Engineer: The target is a bacterial VOC domain-containing protein: MTNINSIEVRLGVTDIFRSVDFYSETLGFRLTTLWPSASPQFAILSRDSTRLQLSKSDSDIHSDQSPMCTLWIDVVNVSESYNTIKDKTSIEWGPEVYSYGRREFAFRDPDGYLVILSETTDDPPTCDGL

The starting minibinder is: GMTLKELFEEAAELLFEMDEEGVLGEMSDESIVEVFQEQARLFAVLSGEEELSDEEEEELERQQRNVIRYLRIFQRQFRAEEEEAAQ

Co-folded model of the target and the binder:
Amino acid sequence: MTNINSIEVRLGVTDIFRSVDFYSETLGFRLTTLWPSASPQFAILSRDSTRLQLSKSDSDIHSDQSPMCTLWIDVVNVSESYNTIKDKTSIEWGPEVYSYGRREFAFRDPDGYLVILSETTDDPPTCDGL
Amino acid sequence: GMTLKELFEEAAELLFEMDEEGVLGEMSDESIVEVFQEQARLFAVLSGEEELSDEEEEELERQQRNVIRYLRIFQRQFRAEEEEAAQ
């Protein structure tokens, strides 16, 4: 059997440039592909070894039919990321140490996708996970 | 609201600046061709070689704003990478 080398997510977004700006500002992603540039339908964002794909969607994503996808991102230092991000967008919850052994916090992207930054920790829990 | 002429001139100035900085060398051939084809179309309209309806002109303006926004993102990313490499 061949190994699985990676998996990527492609998010439907209503405004590709808005999402590019958001992920660049909050998570340091860099735009590597935009196609077509005059009327964008697709984008690839990259940071380190990770890629995030965006596709143009005309659907209203932040209605009661809101996105079912959560981005769960393993990072080196949640506290440092939090201190950077809290000044750029509203924090949905955390940071806390949850009973499953991780320090996490969350925020929402412009289309309502939940983004969780997470790191393993040996610290005692400060909150039960939901 | 920028006019079509203002959008053409802004892109021309931006492309000149990016060329001087070496940024254009980082773009794919496909992207470069697409950008210069848009500039050529704007020039044809501004010079009177092509006439557009109001609706077609609004669409061309929107497309050119997207191209400019893409170029500025690419330039900003190149400058940030140059700054990091210099540290």

Analyst: All structures and binding effects here are computed estimates that only experiments could confirm.

Engineer: The first variant changes the binder with E34V, R69I and E81Q. E34 hydrogen-bonds to target S37, while R69 and E81 form salt bridges with target D21 and R30, respectively. What happens?

Analyst: Predicted affinity decreases sharply, and no reliable binding arrangement emerges. Removing these polar partnerships together is the likely cause. The starting design remains the incumbent, the best so far and the base for each variant.

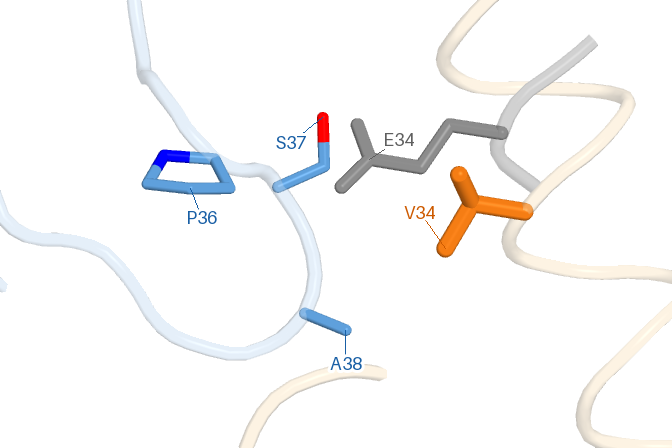
E34V is shown by target P36, S37 and A38, with the old side chain gray, the new one orange and target residues blue. Dashes in these pictures mark polar contacts in a single prediction; a bond that most other predictions lack is treated as absent in the text.

Engineer: What about D19G, Q63I and Q77E? D19 has no steady contact, Q63 touches target A38, and Q77 lies against target R30 and L31, hydrogen-bonding to the latter's backbone.

Analyst: There is a large decrease in predicted affinity, and the binder's placement is uncertain. Glutamate lacks glutamine's side-chain hydrogen-bond donor, which may contribute.

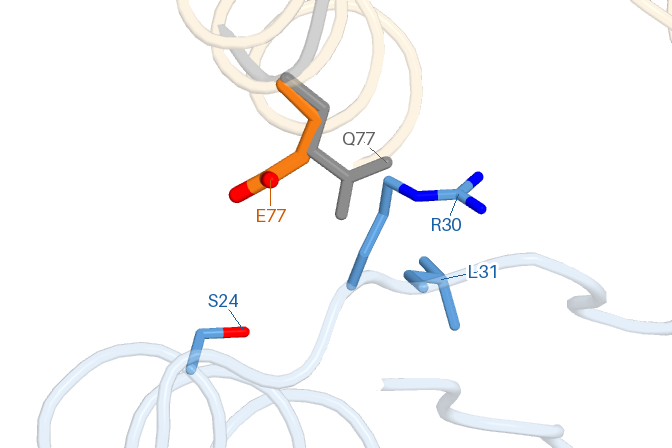
Q77E is overlaid on the incumbent's pose near target S24, R30 and L31.

Engineer: And I73V alone? I73 rests against target F17 and L31.

Analyst: Predicted affinity decreases. Valine reaches target L31 but not F17, so it is probably too short to cover this hydrophobic patch. Salt bridges also shift: binder R69 moves to target D15, and binder R76 takes over target D21.

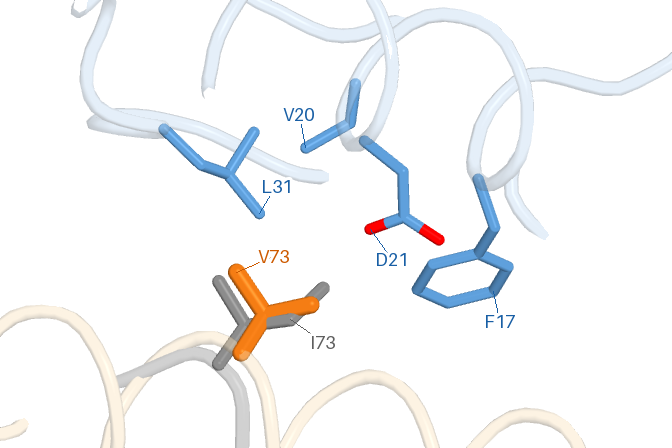
I73V appears among target F17, V20, D21 and L31.

Engineer: How do V67L, R69F and Q77M fare? V67 touches target A38, R69 meets target F17 and D21, and Q77 bonds to target L31.

Analyst: Predicted affinity decreases greatly, with no dependable pose. Hydrophobic replacements cannot supply the salt bridge or the amide's hydrogen bond, a plausible explanation.

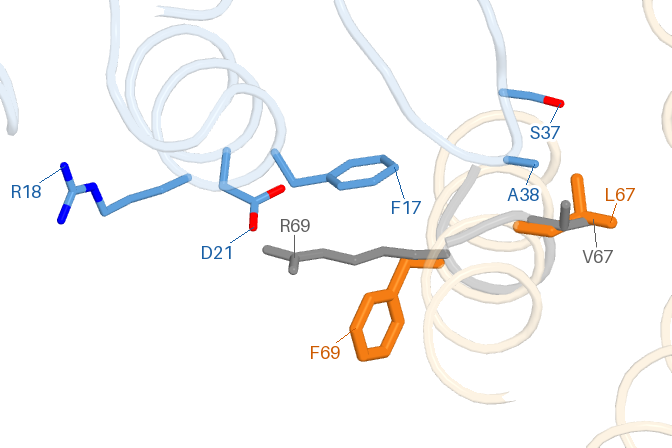
R69F and V67L are overlaid on the incumbent's pose near target F17, D21 and A38.

Engineer: Take Q63V, I73F and Q77I, all on helix 3. The originals touch target A38, F17 and L31, and R30 and L31, respectively.

Analyst: The decrease in predicted affinity is steep, and the docking is unclear. Crowding by phenylalanine or loss of Q77's hydrogen bond could be responsible.

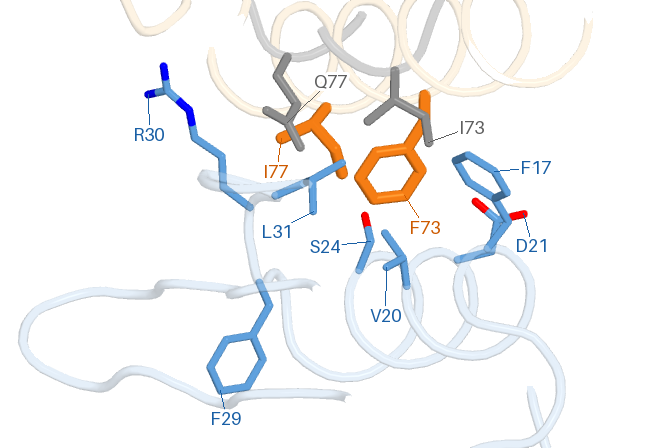
I73F and Q77I are shown with target F17, R30 and L31.

Engineer: What of A11R, Q63E and Q77N? A11 has no regular partner, Q63 touches target A38, and Q77 spans target R30 and L31.

Analyst: Predicted affinity decreases markedly. R11 gains no partner and E63 still touches target A38, but N77 keeps only target R30. The shorter amide probably cannot reach the backbone of target L31.

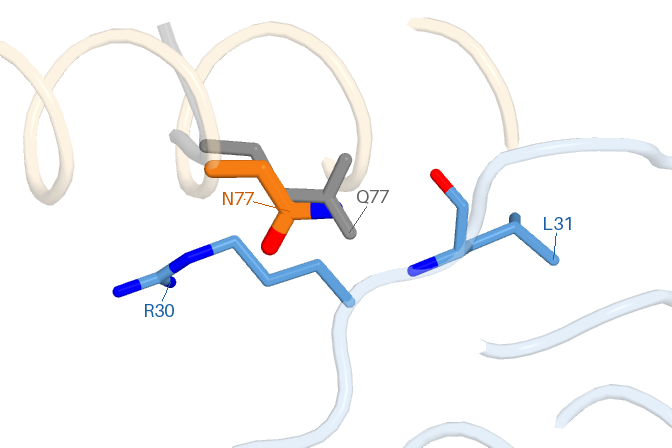
Q77N appears beside target R30 and L31.

Engineer: Next come D29E, V67I and Y70F. D29 has no lasting contact, V67 touches target A38, and Y70 sits against target F17, L31, L34 and S37.

Analyst: Predicted affinity increases, making this the incumbent. The substituted positions' contacts are unchanged, while binder E30 now touches target W35. A fuller side chain at 67 or a less polar ring at 70 may suit this largely hydrophobic surface, but neither is isolated.

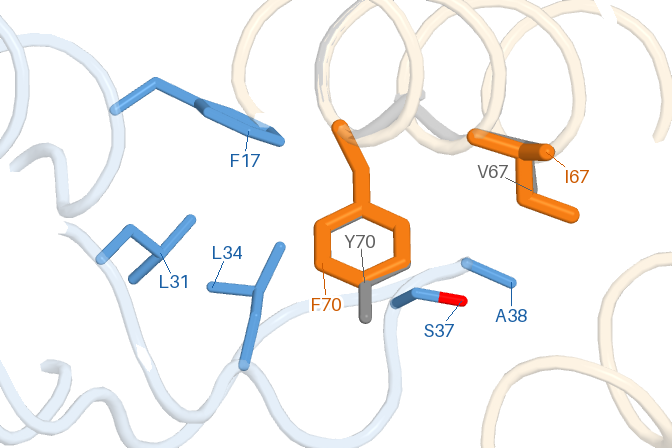
Y70F and V67I are shown with target F17, L31, L34, S37 and A38.

Engineer: How about E30I, R76Y and Q77E? E30 touches target W35, R76 grazes target D21, and Q77 engages target R30 and L31.

Analyst: Predicted affinity decreases substantially. I30 and E77 retain their contacts, Y76 has no steady partner, and binder F70 leaves target F17. These modest changes don't explain so large a loss.

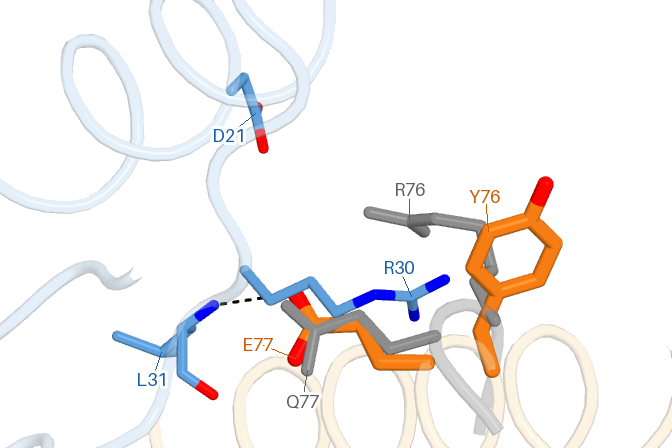
Q77E and R76Y appear near target D21, R30 and L31.

Engineer: What does R69D do alone? The arginine lies against target F17 and pairs with target D21.

Analyst: It decreases predicted affinity sharply, leaving no trustworthy pose. Aspartate probably repels target D21 and offers little surface to target F17.

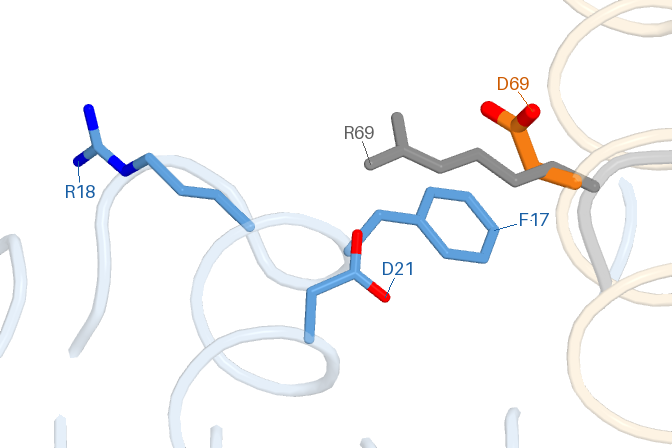
R69D is shown beside target F17, R18 and D21.

Engineer: Consider E34D, E38K and E81K. E34 touches target P36 and hydrogen-bonds to target S37 and A38, E38 skims target A38, and E81 pairs with target R30.

Analyst: Here predicted affinity decreases. D34 keeps only the bonds to target S37, K38 remains marginal, and binder E30 loses target W35. K81 merely brushes target R30, without a salt bridge. Shorter reach at 34 and reversed charge at 81 may both matter.

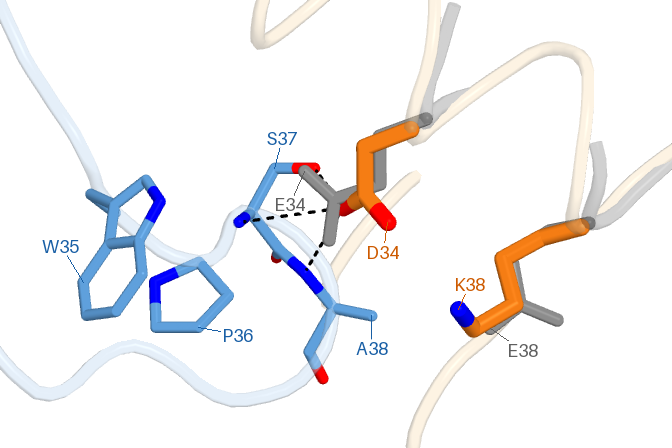
E34D and E38K appear along target W35, P36, S37 and A38.

Engineer: And Q37G, F70Y and Q75L? Neither glutamine has a steady contact, while F70 meets target F17, L31, L34 and S37.

Analyst: Predicted affinity is about the same, so the incumbent stays. Y70 keeps those contacts except target F17, suggesting that either ring can fit.

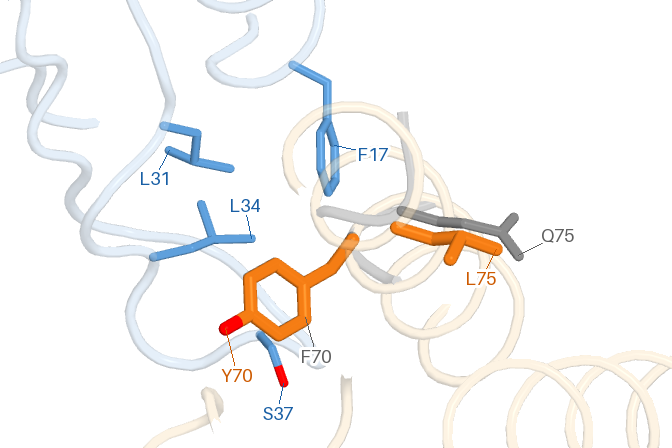
F70Y and Q75L are shown with target F17, L31, L34 and S37.

Engineer: What about V35I, on helix 2? The valine only grazes target S37.

Analyst: Predicted affinity increases, and this variant becomes the incumbent. Isoleucine also only grazes target S37, so its contacts don't explain the gain. Its extra carbon might improve packing within the binder.

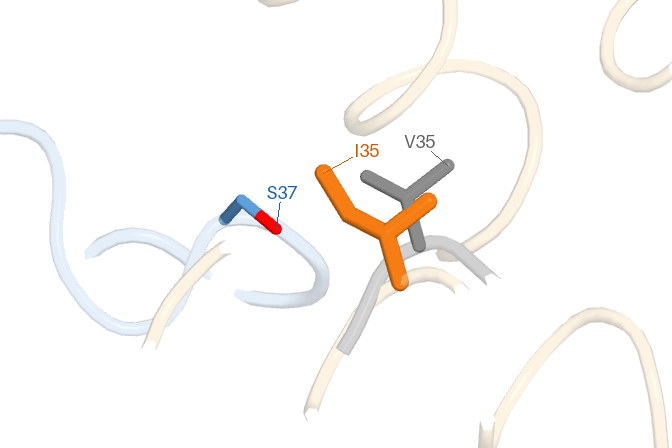
V35I appears near target S37.

Engineer: How do E30A, Q39N and R62Q fare? Only E30 has a steady partner, target W35.

Analyst: Predicted affinity hardly changes, and the incumbent is kept. Alanine still touches target W35 and the others remain unengaged, so the charge at 30 seems dispensable.

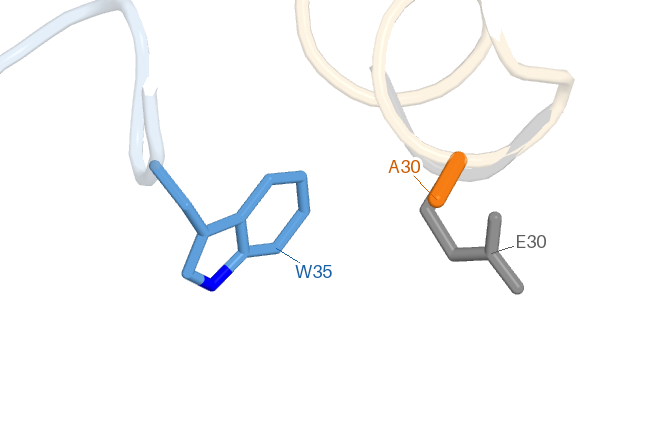
E30A is shown beside target W35.

Engineer: What follows from N66L? N66 nestles among target F17, A38 and P40, hydrogen-bonding to the backbone of that alanine.

Analyst: A large decrease in predicted affinity follows, with no reliable placement. Leucine is similar in size but its side chain cannot hydrogen-bond, which suggests that the amide anchors the target loop.

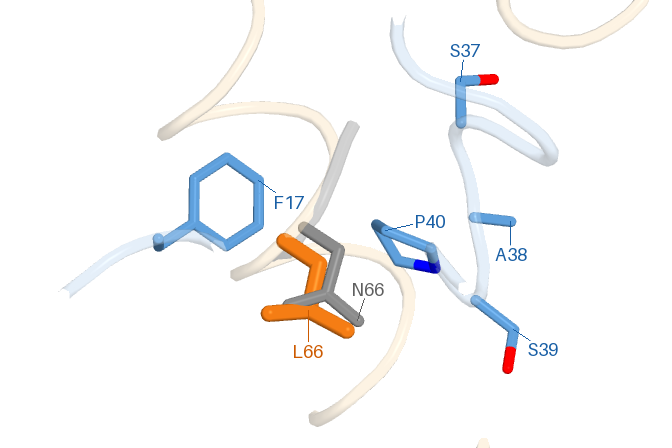
N66L appears with target F17, A38 and P40.

Engineer: Take E30D, E34I and I67Y. E30 touches target W35, E34 grips the target loop from P36 to A38, and I67 meets target S37 and A38.

Analyst: Predicted affinity decreases steeply, and the pose is unresolved. Isoleucine cannot make E34's hydrogen bonds, and tyrosine may crowd the same loop.

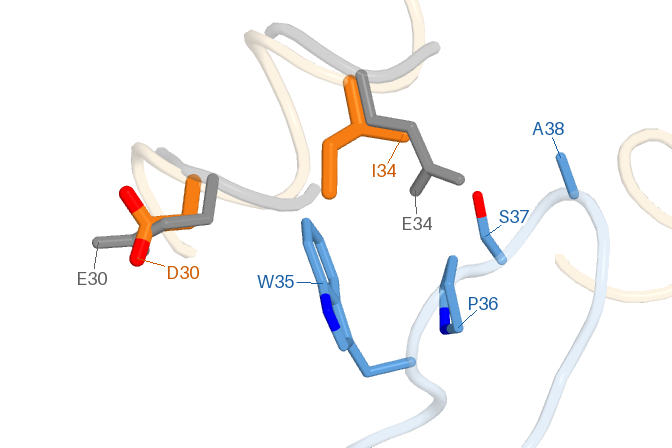
E34I and E30D are overlaid on the incumbent's pose near target W35, P36, S37 and A38.

Engineer: And D19A? This helix 1 residue has no consistent target contact.

Analyst: Predicted affinity is essentially unchanged, so the incumbent stands. Alanine finds no partner either, probably because the position lies outside the interface.

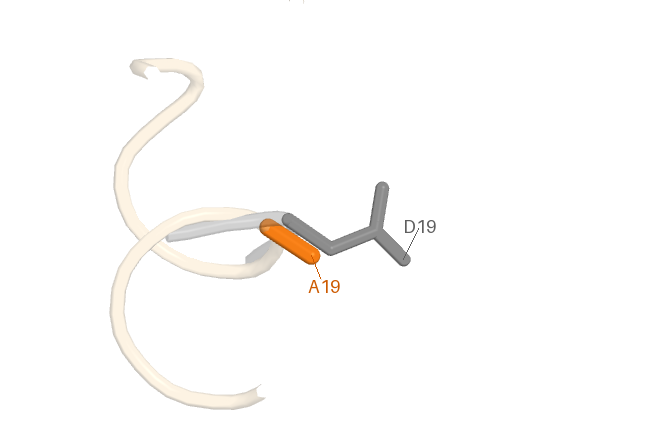
D19A is shown with no target residue close enough to draw.

Engineer: What about N66L, F70M and I73F? N66 bonds to target A38, F70 now touches target L31, L34 and S37, and I73 covers target F17 and L31.

Analyst: Predicted affinity decreases greatly, without a credible pose. N66L did that alone, so this says little about the other substitutions.

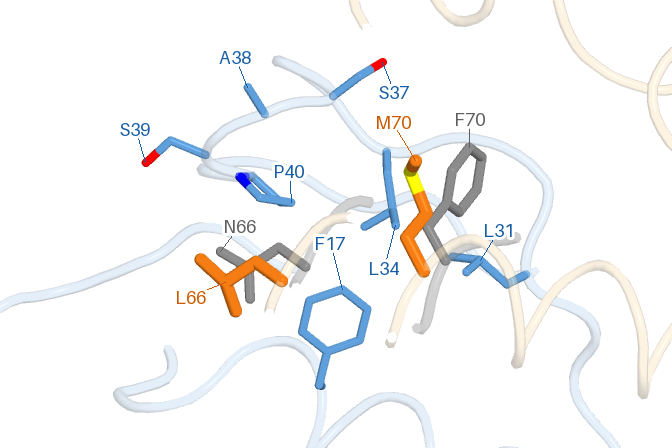
N66L and F70M appear with target F17, L31, L34, A38 and P40.

Engineer: Consider E61A, Q64H and F70Y. Only F70 has steady contacts, with target L31, L34 and S37.

Analyst: This decreases predicted affinity. Y70 keeps those contacts and adds target F17, while the others gain none, so the contacts offer no explanation. F70Y was part of a neutral variant earlier, and cannot simply take the blame.

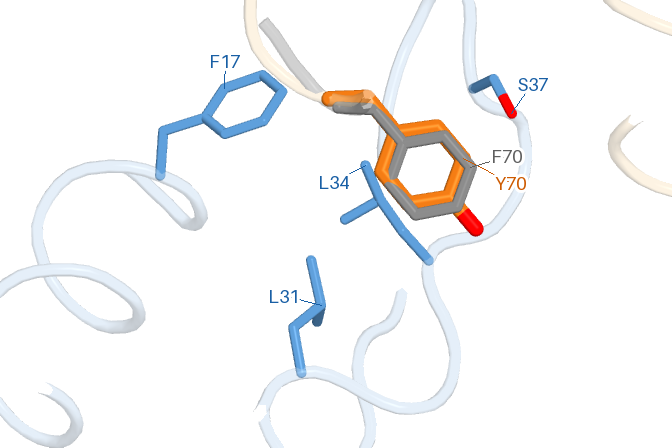
F70Y is shown among target F17, L31, L34 and S37.

Engineer: How about Q63V, I67V and Q77E? Q63 touches target A38, I67 meets target S37 and A38, and Q77 bonds to target L31.

Analyst: Predicted affinity decreases sharply, and the binder cannot be placed with confidence. Every variant replacing Q77 fares much worse, which implicates that glutamine, although it is never changed alone.

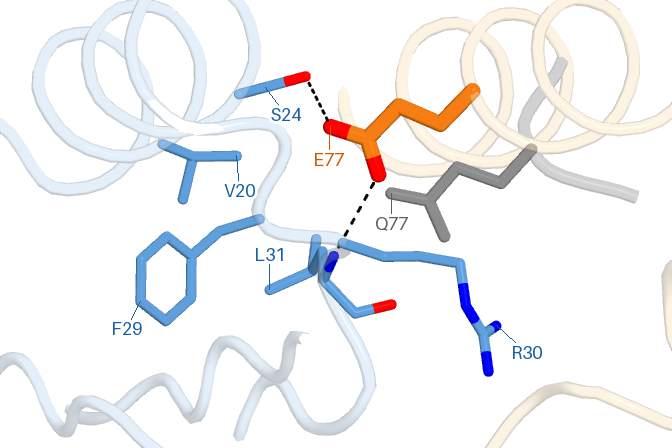
Q77E appears near target F29, R30 and L31.

Engineer: Which design is best overall?

Analyst: The incumbent, carrying D29E, V35I, V67I and Y70F, has far higher predicted affinity than the start: GMTLKELFEEAAELLFEMDEEGVLGEMSEESIVEIFQEQARLFAVLSGEEELSDEEEEELERQQRNIIRFLRIFQRQFRAEEEEAAQ

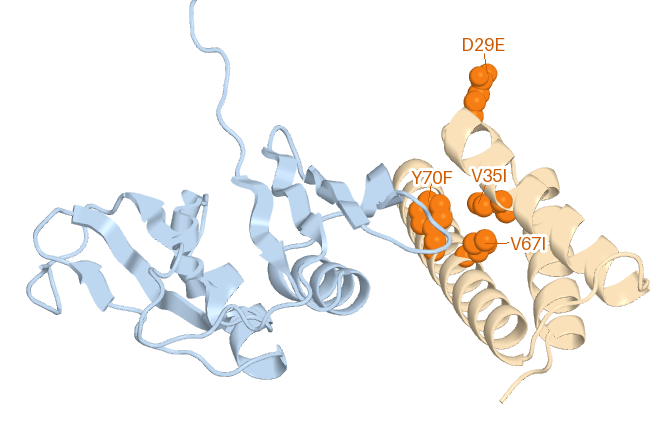
The final complex has the target in pale blue, the binder in pale orange and the changed side chains as orange spheres.

Engineer: What does this target want from a binder?

Analyst: The predictions favor a hydrophobic center on helix 3, ringed by polar anchors. That means an aromatic ring at binder position 70 against target L31 and L34, and isoleucine rather than valine at 73 to reach target F17. Isoleucine is also favored at 35, and possibly at 67.

Around this center, they favor binder E34 and N66 hydrogen-bonding to the target loop at S37 and A38, and binder Q77 reaching the backbone of target L31. Binder R69 and E81 supply opposite charges to target D21 and R30. Among these anchors, only N66 and R69 are supported by single substitutions. The predictions disfavor reversing the paired charges, shortening the side chains that reach the target's backbone, and trading polar anchors for hydrophobic residues.